Let's begin with an arginine. It sits on a strand of our target, a bacterial helix-turn-helix transcriptional regulator, in a site that also includes a tyrosine, charged helical residues and a largely nonpolar loop. Its long side chain offers both a charged tip for polar partners and a stem to lean against.

Here is the target sequence: MVHNSNFCPDFHKAVELIGRRWSGAILREMLAGASRFTEIRSAIPEISDRMLSERLKELEAAGIVTRRVYAETPVRVEYLLTTKGGALEKVVTAIGEWAEEWCGGSPAKKDPAAAAPPPSLRSG

And here is the starting minibinder, 69 residues long: SDSEEEALIEKYADDADVKPLAAVVLQFKDMQKNPEKYSEEDREEIKNQFPYSRERLREILAEKEREAQ

Predicted starting complex, target first:
């Protein structure tokens, strides 16, 4: 009946999922209201398009994110948090509060993932 | 295979699960032929969305075909 009396594989799986490179930053931006690929990318200037795509696919497979496609011209794609994903708000908030207290972050201090100004993006 | 996929897209063109994903696939193809119709930002968005959208579309089309038997 009980799967694990000493090790919690569900807790481990959760930590491994949200602890993947960039996953926490992506979730934080989506909890703040970002729903478009370009919005999330702009908020995390160091992430590549390929990495962002892979993380979003993984989060969707885990039931944390749902991808909605609207058949417009041009097509519009939105990524929304599911109920399961929204429930991570308290986890992300707790990580942020812990980081503010223990990592010495000043309210004015930029982190390395802070969005670069959008106009400097001209690849294509 | 591309012609088979296009035929299935047309067969299920009004299906609520198919239509949005088919839109990405069709607009990717249109963008490749007519890039000037799309802003640079839209082209990058469609390009990033195409591989996963086609994968999901193929899965859904296969499911619809099984259900039609």

None of these binders was made or assayed, so every structure and every effect on binding is a computed prediction.

That arginine is target R67. At the start, binder helix 3 met it with hydrogen bonds from Q49 and S53, and Q49 also bonded to target Y79. Binder helix 2 lay along target V69, A71, P74 and V75, with its Q27 bonding to the loop's backbone. Each variant was built on, and compared with, the best design so far, which I'll call the parent sequence.

## Variant 1

We begin with D42V/E45G/Q49L, and computed binding went down sharply. Binder Q49 had hydrogen-bonded to target R67 and Y79, while D42 rested on target P74 and E45 only grazed the surface. The variant could not be placed reliably. Leucine cannot make glutamine's bonds and glycine tends to weaken helices, but the swaps' effects could not be separated.

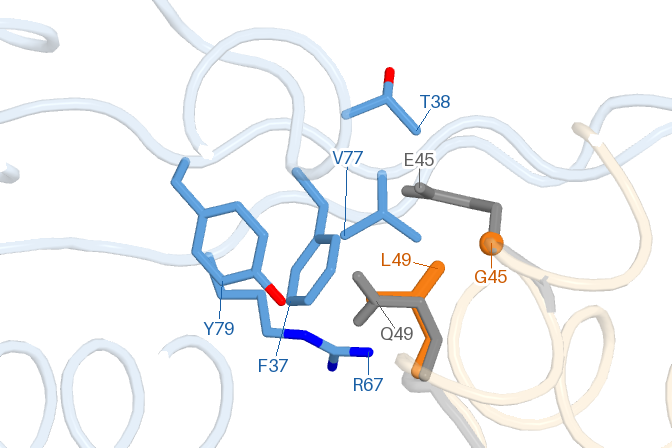
Q49L and E45G overlaid on the parent's pose near target T38, R67 and Y79, with old side chains gray, new ones orange and target residues blue. Throughout, dashed lines are the polar contacts of just the one model drawn; only those that persist from model to model count as bonds in the text.

## Variant 2

A23V/Q49E was strongly disfavored by the calculation, and no dependable pose emerged. Binder A23 had sat against target A71, where a branched valine may have been crowded. Glutamate at binder position 49 kept glutamine's length but gave up its hydrogen-bond donor. Either swap could have been responsible.

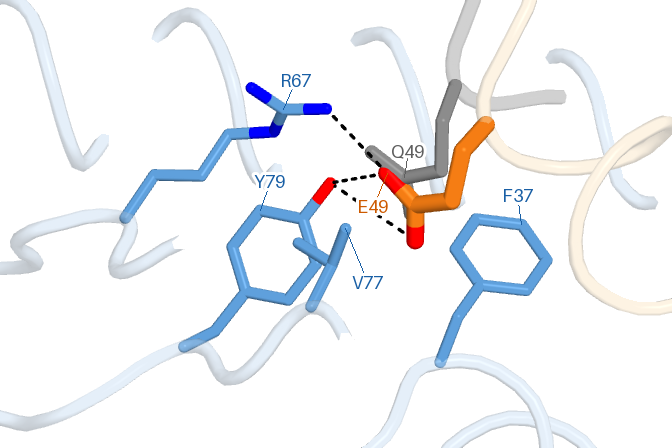
Q49E beside target F37, R67, V77 and Y79.

## Variant 3

Next came E41R/E45L/Y52S, predicted to be very damaging. Both binder glutamates had merely brushed the target, whereas Y52 had lain against target K57 and R67 and bonded to E60. Serine probably could not span that gap, although the new complex was too uncertain to check.

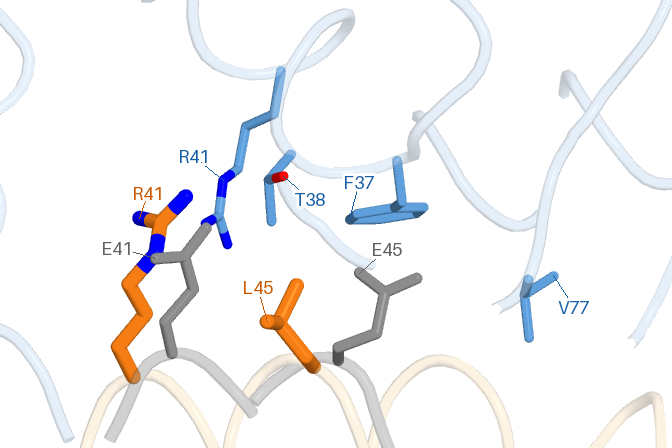
E45L and E41R overlaid on the parent's pose near target F37, T38, R41 and V77.

## Variant 4

With E45T/Q49N, computed binding went down. Binder N49 kept the bonds to target R67 and Y79, and T45 settled against target V77. Binder E44 gained a salt bridge to target R41, and I46 a contact with target V75. However, binder Y52 left target K57, and S53 lost its bond to target R67. Perhaps the shorter amide reached its partners only by shifting the helix.

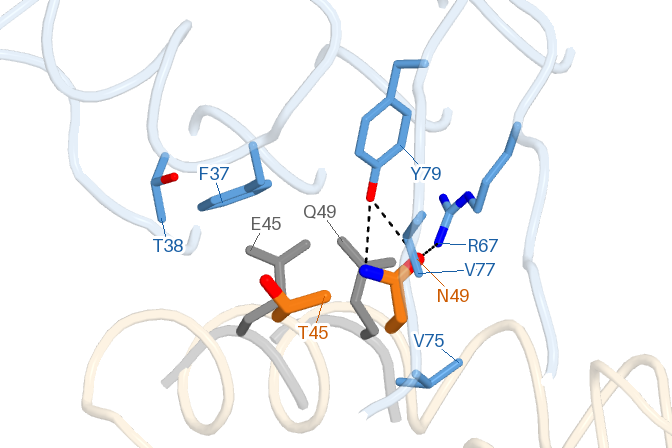
Q49N and E45T with target R67, V75, V77 and Y79.

## Variant 5

The single swap Y52E was computed to be favorable. Like the tyrosine, the glutamate lay along target K57 and R67, but it traded a hydrogen bond with target E60 for a salt bridge with K57. Salt bridges also appeared from binder E44 to target R41 and from binder R56 to target E60, although R56 came close to the positive R67. An acid plausibly suited a spot flanked by basic side chains. This became the parent sequence.

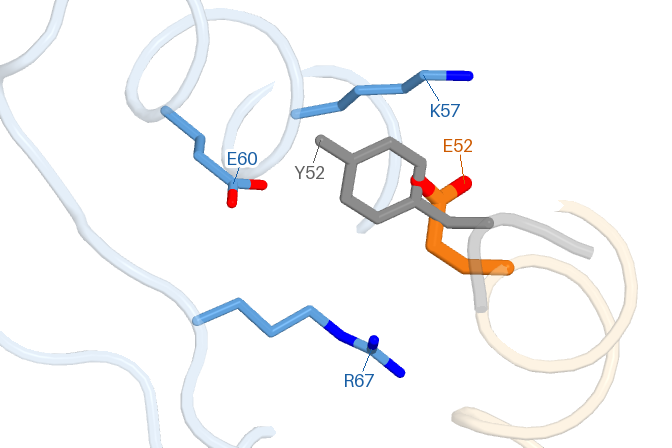
Y52E among target K57, E60 and R67.

## Variant 6

What about D42A alone? It was predicted to be highly damaging. The binder's aspartate had touched target P74, and with alanine there the binder found no convincing placement. That modest contact did little to explain so large a drop.

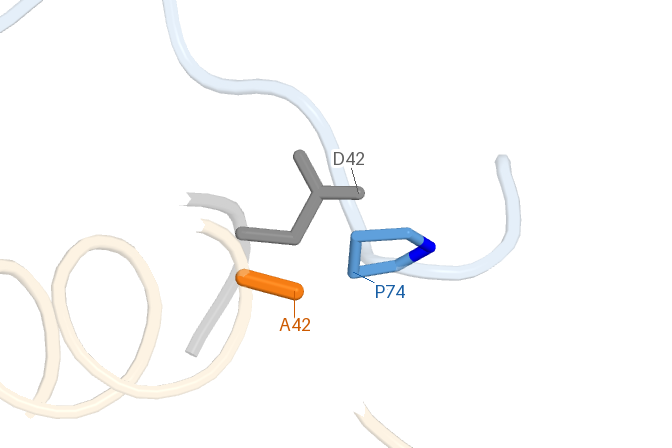
D42A next to target P74.

## Variant 7

The calculation heavily disfavored E45S/S53D/E55Y. In the current parent sequence, binder E45 formed a salt bridge with target R36 and a hydrogen bond with T38. Binder S53 bonded to target R67, and E55 paired with target K57. Removing both glutamates may have been costly, but there was no trustworthy pose to inspect.

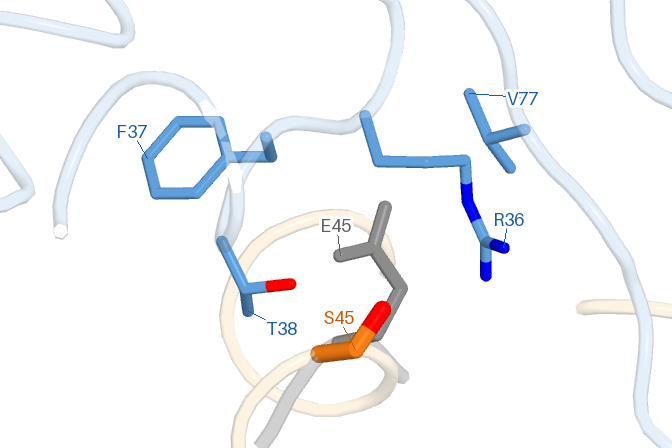
E45S overlaid on the parent's pose near target R36, F37, T38 and V77.

## Variant 8

For L21Q/D42A/E45N, computed binding went up. Binder L21 had hardly reached target R67, whereas Q21 hydrogen-bonded to it. Binder A42 still rested on target P74. Binder N45 gave up the links to target R36 and T38 and just skimmed V75, while binder E52 lost its bridge to target K57 and approached the like-charged E60.

The new bond to the arginine is a tempting explanation, but no variant isolated it. Notice also that D42A, so unfavorable alone, was accommodated in this company. All three swaps entered the parent sequence.

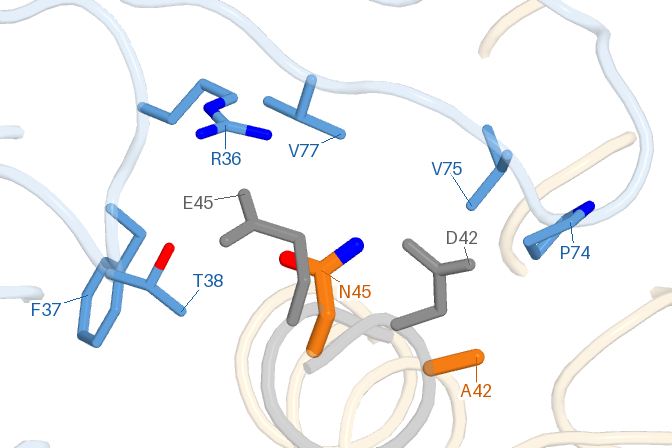
E45N and D42A with target R36, T38, P74 and V75.

## Variant 9

Q21Y/A42L was computed to be very unfavorable, leaving the binder's position unresolved. It replaced the amide bonded to target R67 with an aromatic ring and enlarged the side chain facing target P74. Extra bulk at either place may have been the trouble.

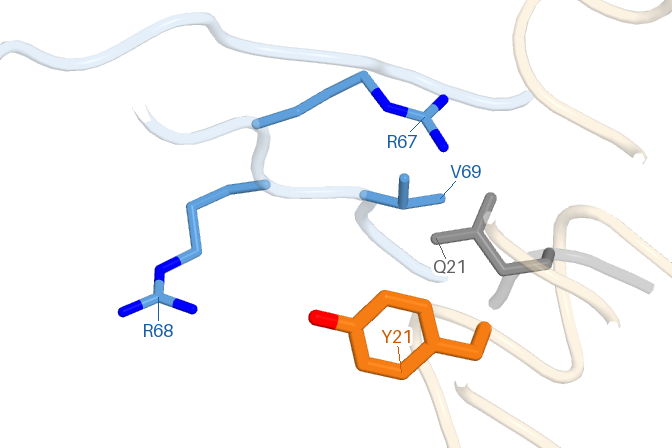
Q21Y beside target R67, R68 and V69.

## Variant 10

N45T/Q49N sent computed binding far down. Yet binder T45 made contact with target V77, and N49 retained the bonds to target R67 and Y79, even adding one to R67 involving the backbone. The contacts did not explain the loss. This same pair of residues had also been disfavored in variant 4.

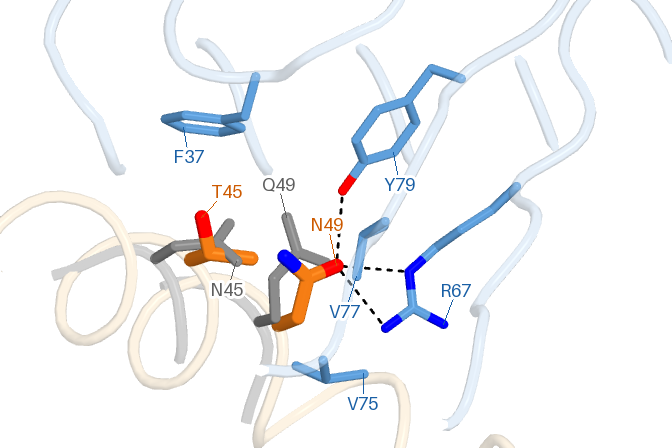
Q49N and N45T with target R67, V75, V77 and Y79.

## Variant 11

Then came Y38R/E41D/E55R, predicted to be severely damaging, with no credible pose. Binder Y38 had leaned on target P74, E41 had no lasting partner, and E55 had paired with target K57. Turning that last attraction into a repulsion was one likely contributor.

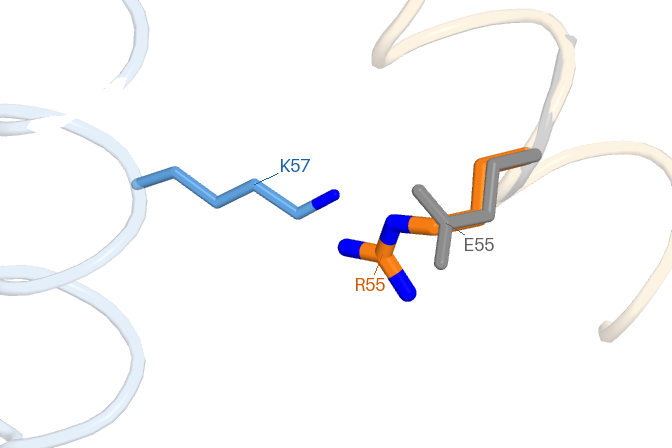
E55R overlaid on the parent's pose beside target K57.

## Variant 12

Q49M, on its own, was strongly disfavored by the calculation. Methionine preserved the packing against target V77 and had a backbone hydrogen bond with R67, but the side-chain bonds to target R67 and Y79 disappeared. Because the two residues are similar in size, I infer that this position depended on its polar tip.

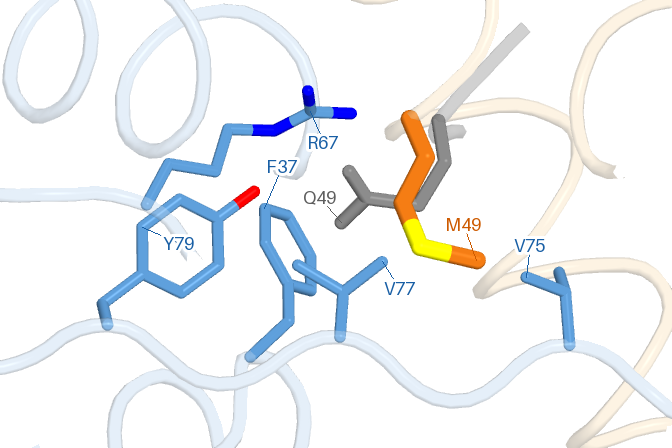
Q49M among target F37, R67, V75, V77 and Y79.

## Variant 13

Computed binding fell steeply with I46E/E52F/R56L. Binder F52 still lay against target K57 and R67, but could not keep the salt bridge that E52 made to R67 in this parent sequence. Binder L56 lost the arginine's pairing with target E60, and E46 found no steady partner where isoleucine had grazed target V75. Binder Q27 also let go of the backbone of target E72. Nonpolar packing apparently could not make up for the missing polar contacts.

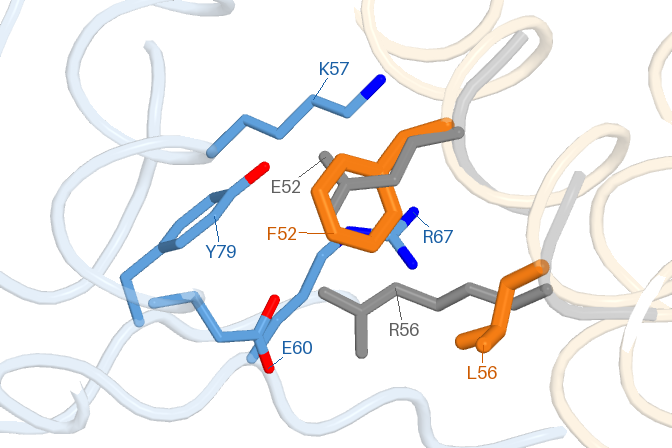
E52F and R56L with target K57, E60, R67 and Y79.

## Variant 14

E44P was computed to be deeply unfavorable, and no reliable complex was obtained. Binder E44 had formed a salt bridge with target R41. Proline removed that charge and, lacking a backbone amide hydrogen, may also have distorted helix 3.

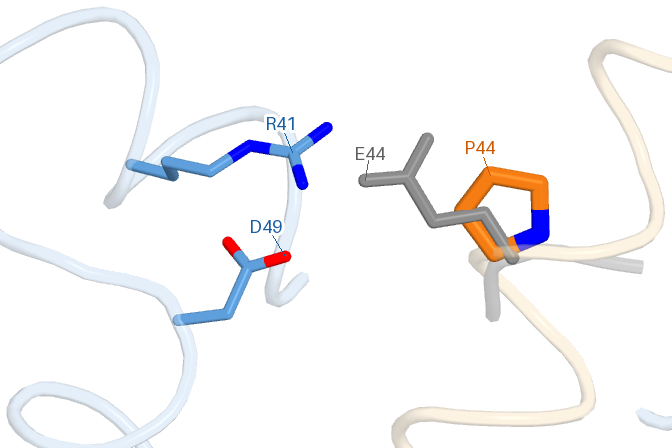
E44P overlaid on the parent's pose near target R41 and D49.

## Variant 15

With A42G/E52D/R56M, computed binding dropped a long way. Binder G42 lost hold of target P74, the shorter D52 touched target K57 but no longer R67, and M56 kept neither the bridge to target E60 nor the packing on R67. Binder K19 picked up a contact with target A71, apparently too little compensation.

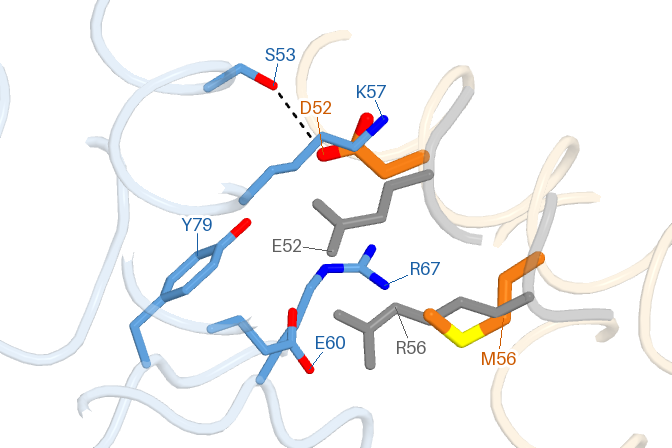
E52D and R56M with target K57, E60, R67 and Y79.

## Variant 16

The pair Q27M/E52R was predicted to be very damaging, and its placement was unclear. Binder Q27 had hydrogen-bonded to the backbone of target E72 and V75, which methionine's side chain cannot do. Binder R52 put positive charge where glutamate had faced target K57 and R67. Both were reasonable suspects.

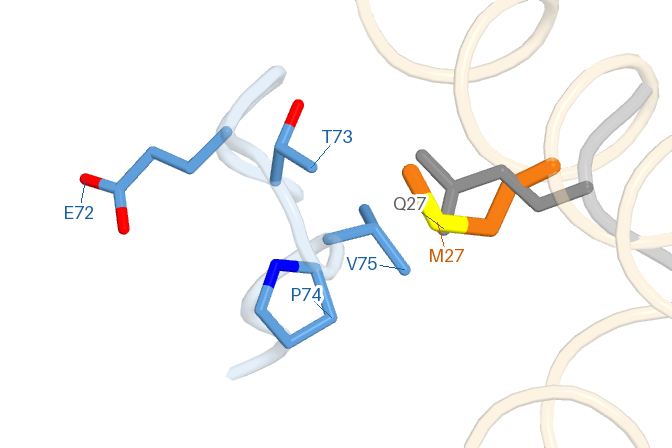
Q27M beside target E72, T73, P74 and V75.

## Variant 17

P51D/E67K was predicted to be advantageous. Neither binder position had a steady contact with the target, before or after. Elsewhere, binder K19 settled against target A71, and E52 recovered its salt bridge with target K57. The effect was presumably indirect, and the contacts did not reveal which swap caused it. Both joined the parent sequence.

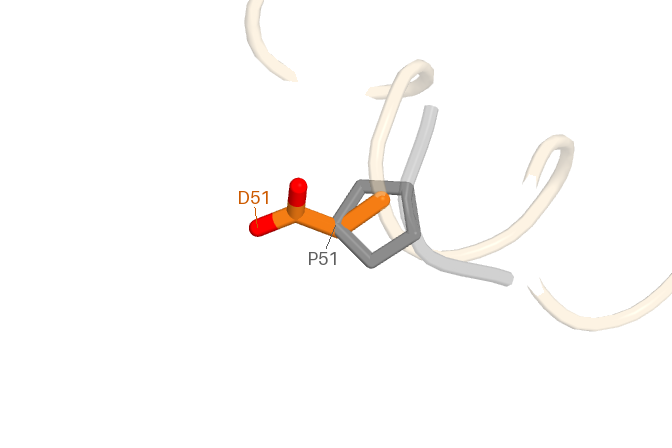
P51D, with no target residue near enough to be drawn.

## Variant 18

E52R by itself was heavily disfavored by the calculation. Binder E52 had lain across target K57 and R67 and paired with the lysine, whereas the arginine variant had no well-defined pose. Repulsion from those basic neighbors is the natural reading, consistent with the earlier gain from glutamate here.

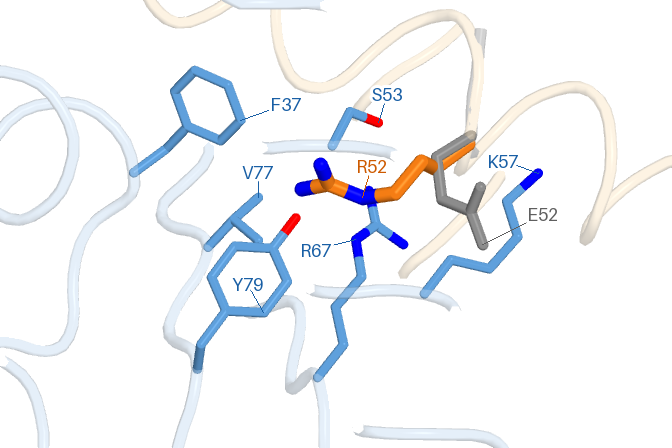
E52R overlaid on the parent's pose near target K57, R67 and Y79.

## The resulting design

The best design overall was variant 17, carrying L21Q/D42A/E45N/P51D/Y52E/E67K. Its computed binding was far above that of the start, and its interface was predicted with confidence.

Here is its sequence: SDSEEEALIEKYADDADVKPQAAVVLQFKDMQKNPEKYSEEARENIKNQFDESRERLREILAEKERKAQ

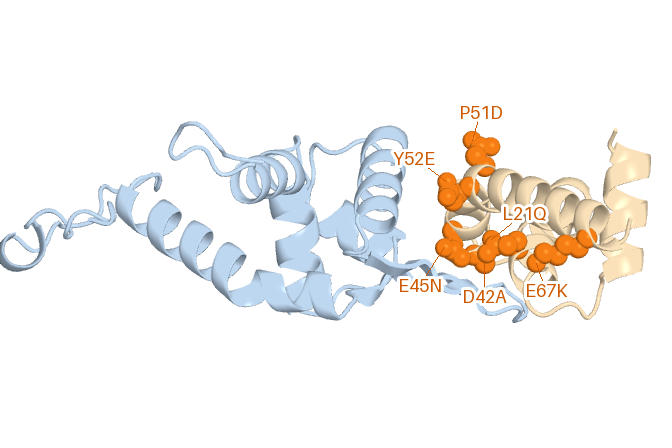
The whole final complex, with the target pale blue, the binder pale orange and side chains that differ from the start as orange spheres.

So what did this target want? The predictions favored polar partners around target R67: glutamines at binder positions 21 and 49 and serine at 53. The evidence was clearest for Q49, which also bonded to target Y79 and rested on V77. Every variant that replaced it was disfavored.

They also favored complementary charges along helix 3, above all glutamate at binder position 52, against target K57 and R67. In the final model, binder E55 paired with target K57, R56 with target E60, and E44 with target R41.

Around the target's loop, the favored design used binder Q27 and N45 to bond to the backbone, with K19, P20, A23, V24 and A42 supplying the packing. Most of these were never varied alone, and alanine at 42 was acceptable only alongside other swaps.

As for what to avoid, the predictions argued most directly against positive charge at binder position 52, a nonpolar side chain at 49 and proline at 44. Less directly, they argued against giving up the amide at 27 or the salt bridges at 55 and 56.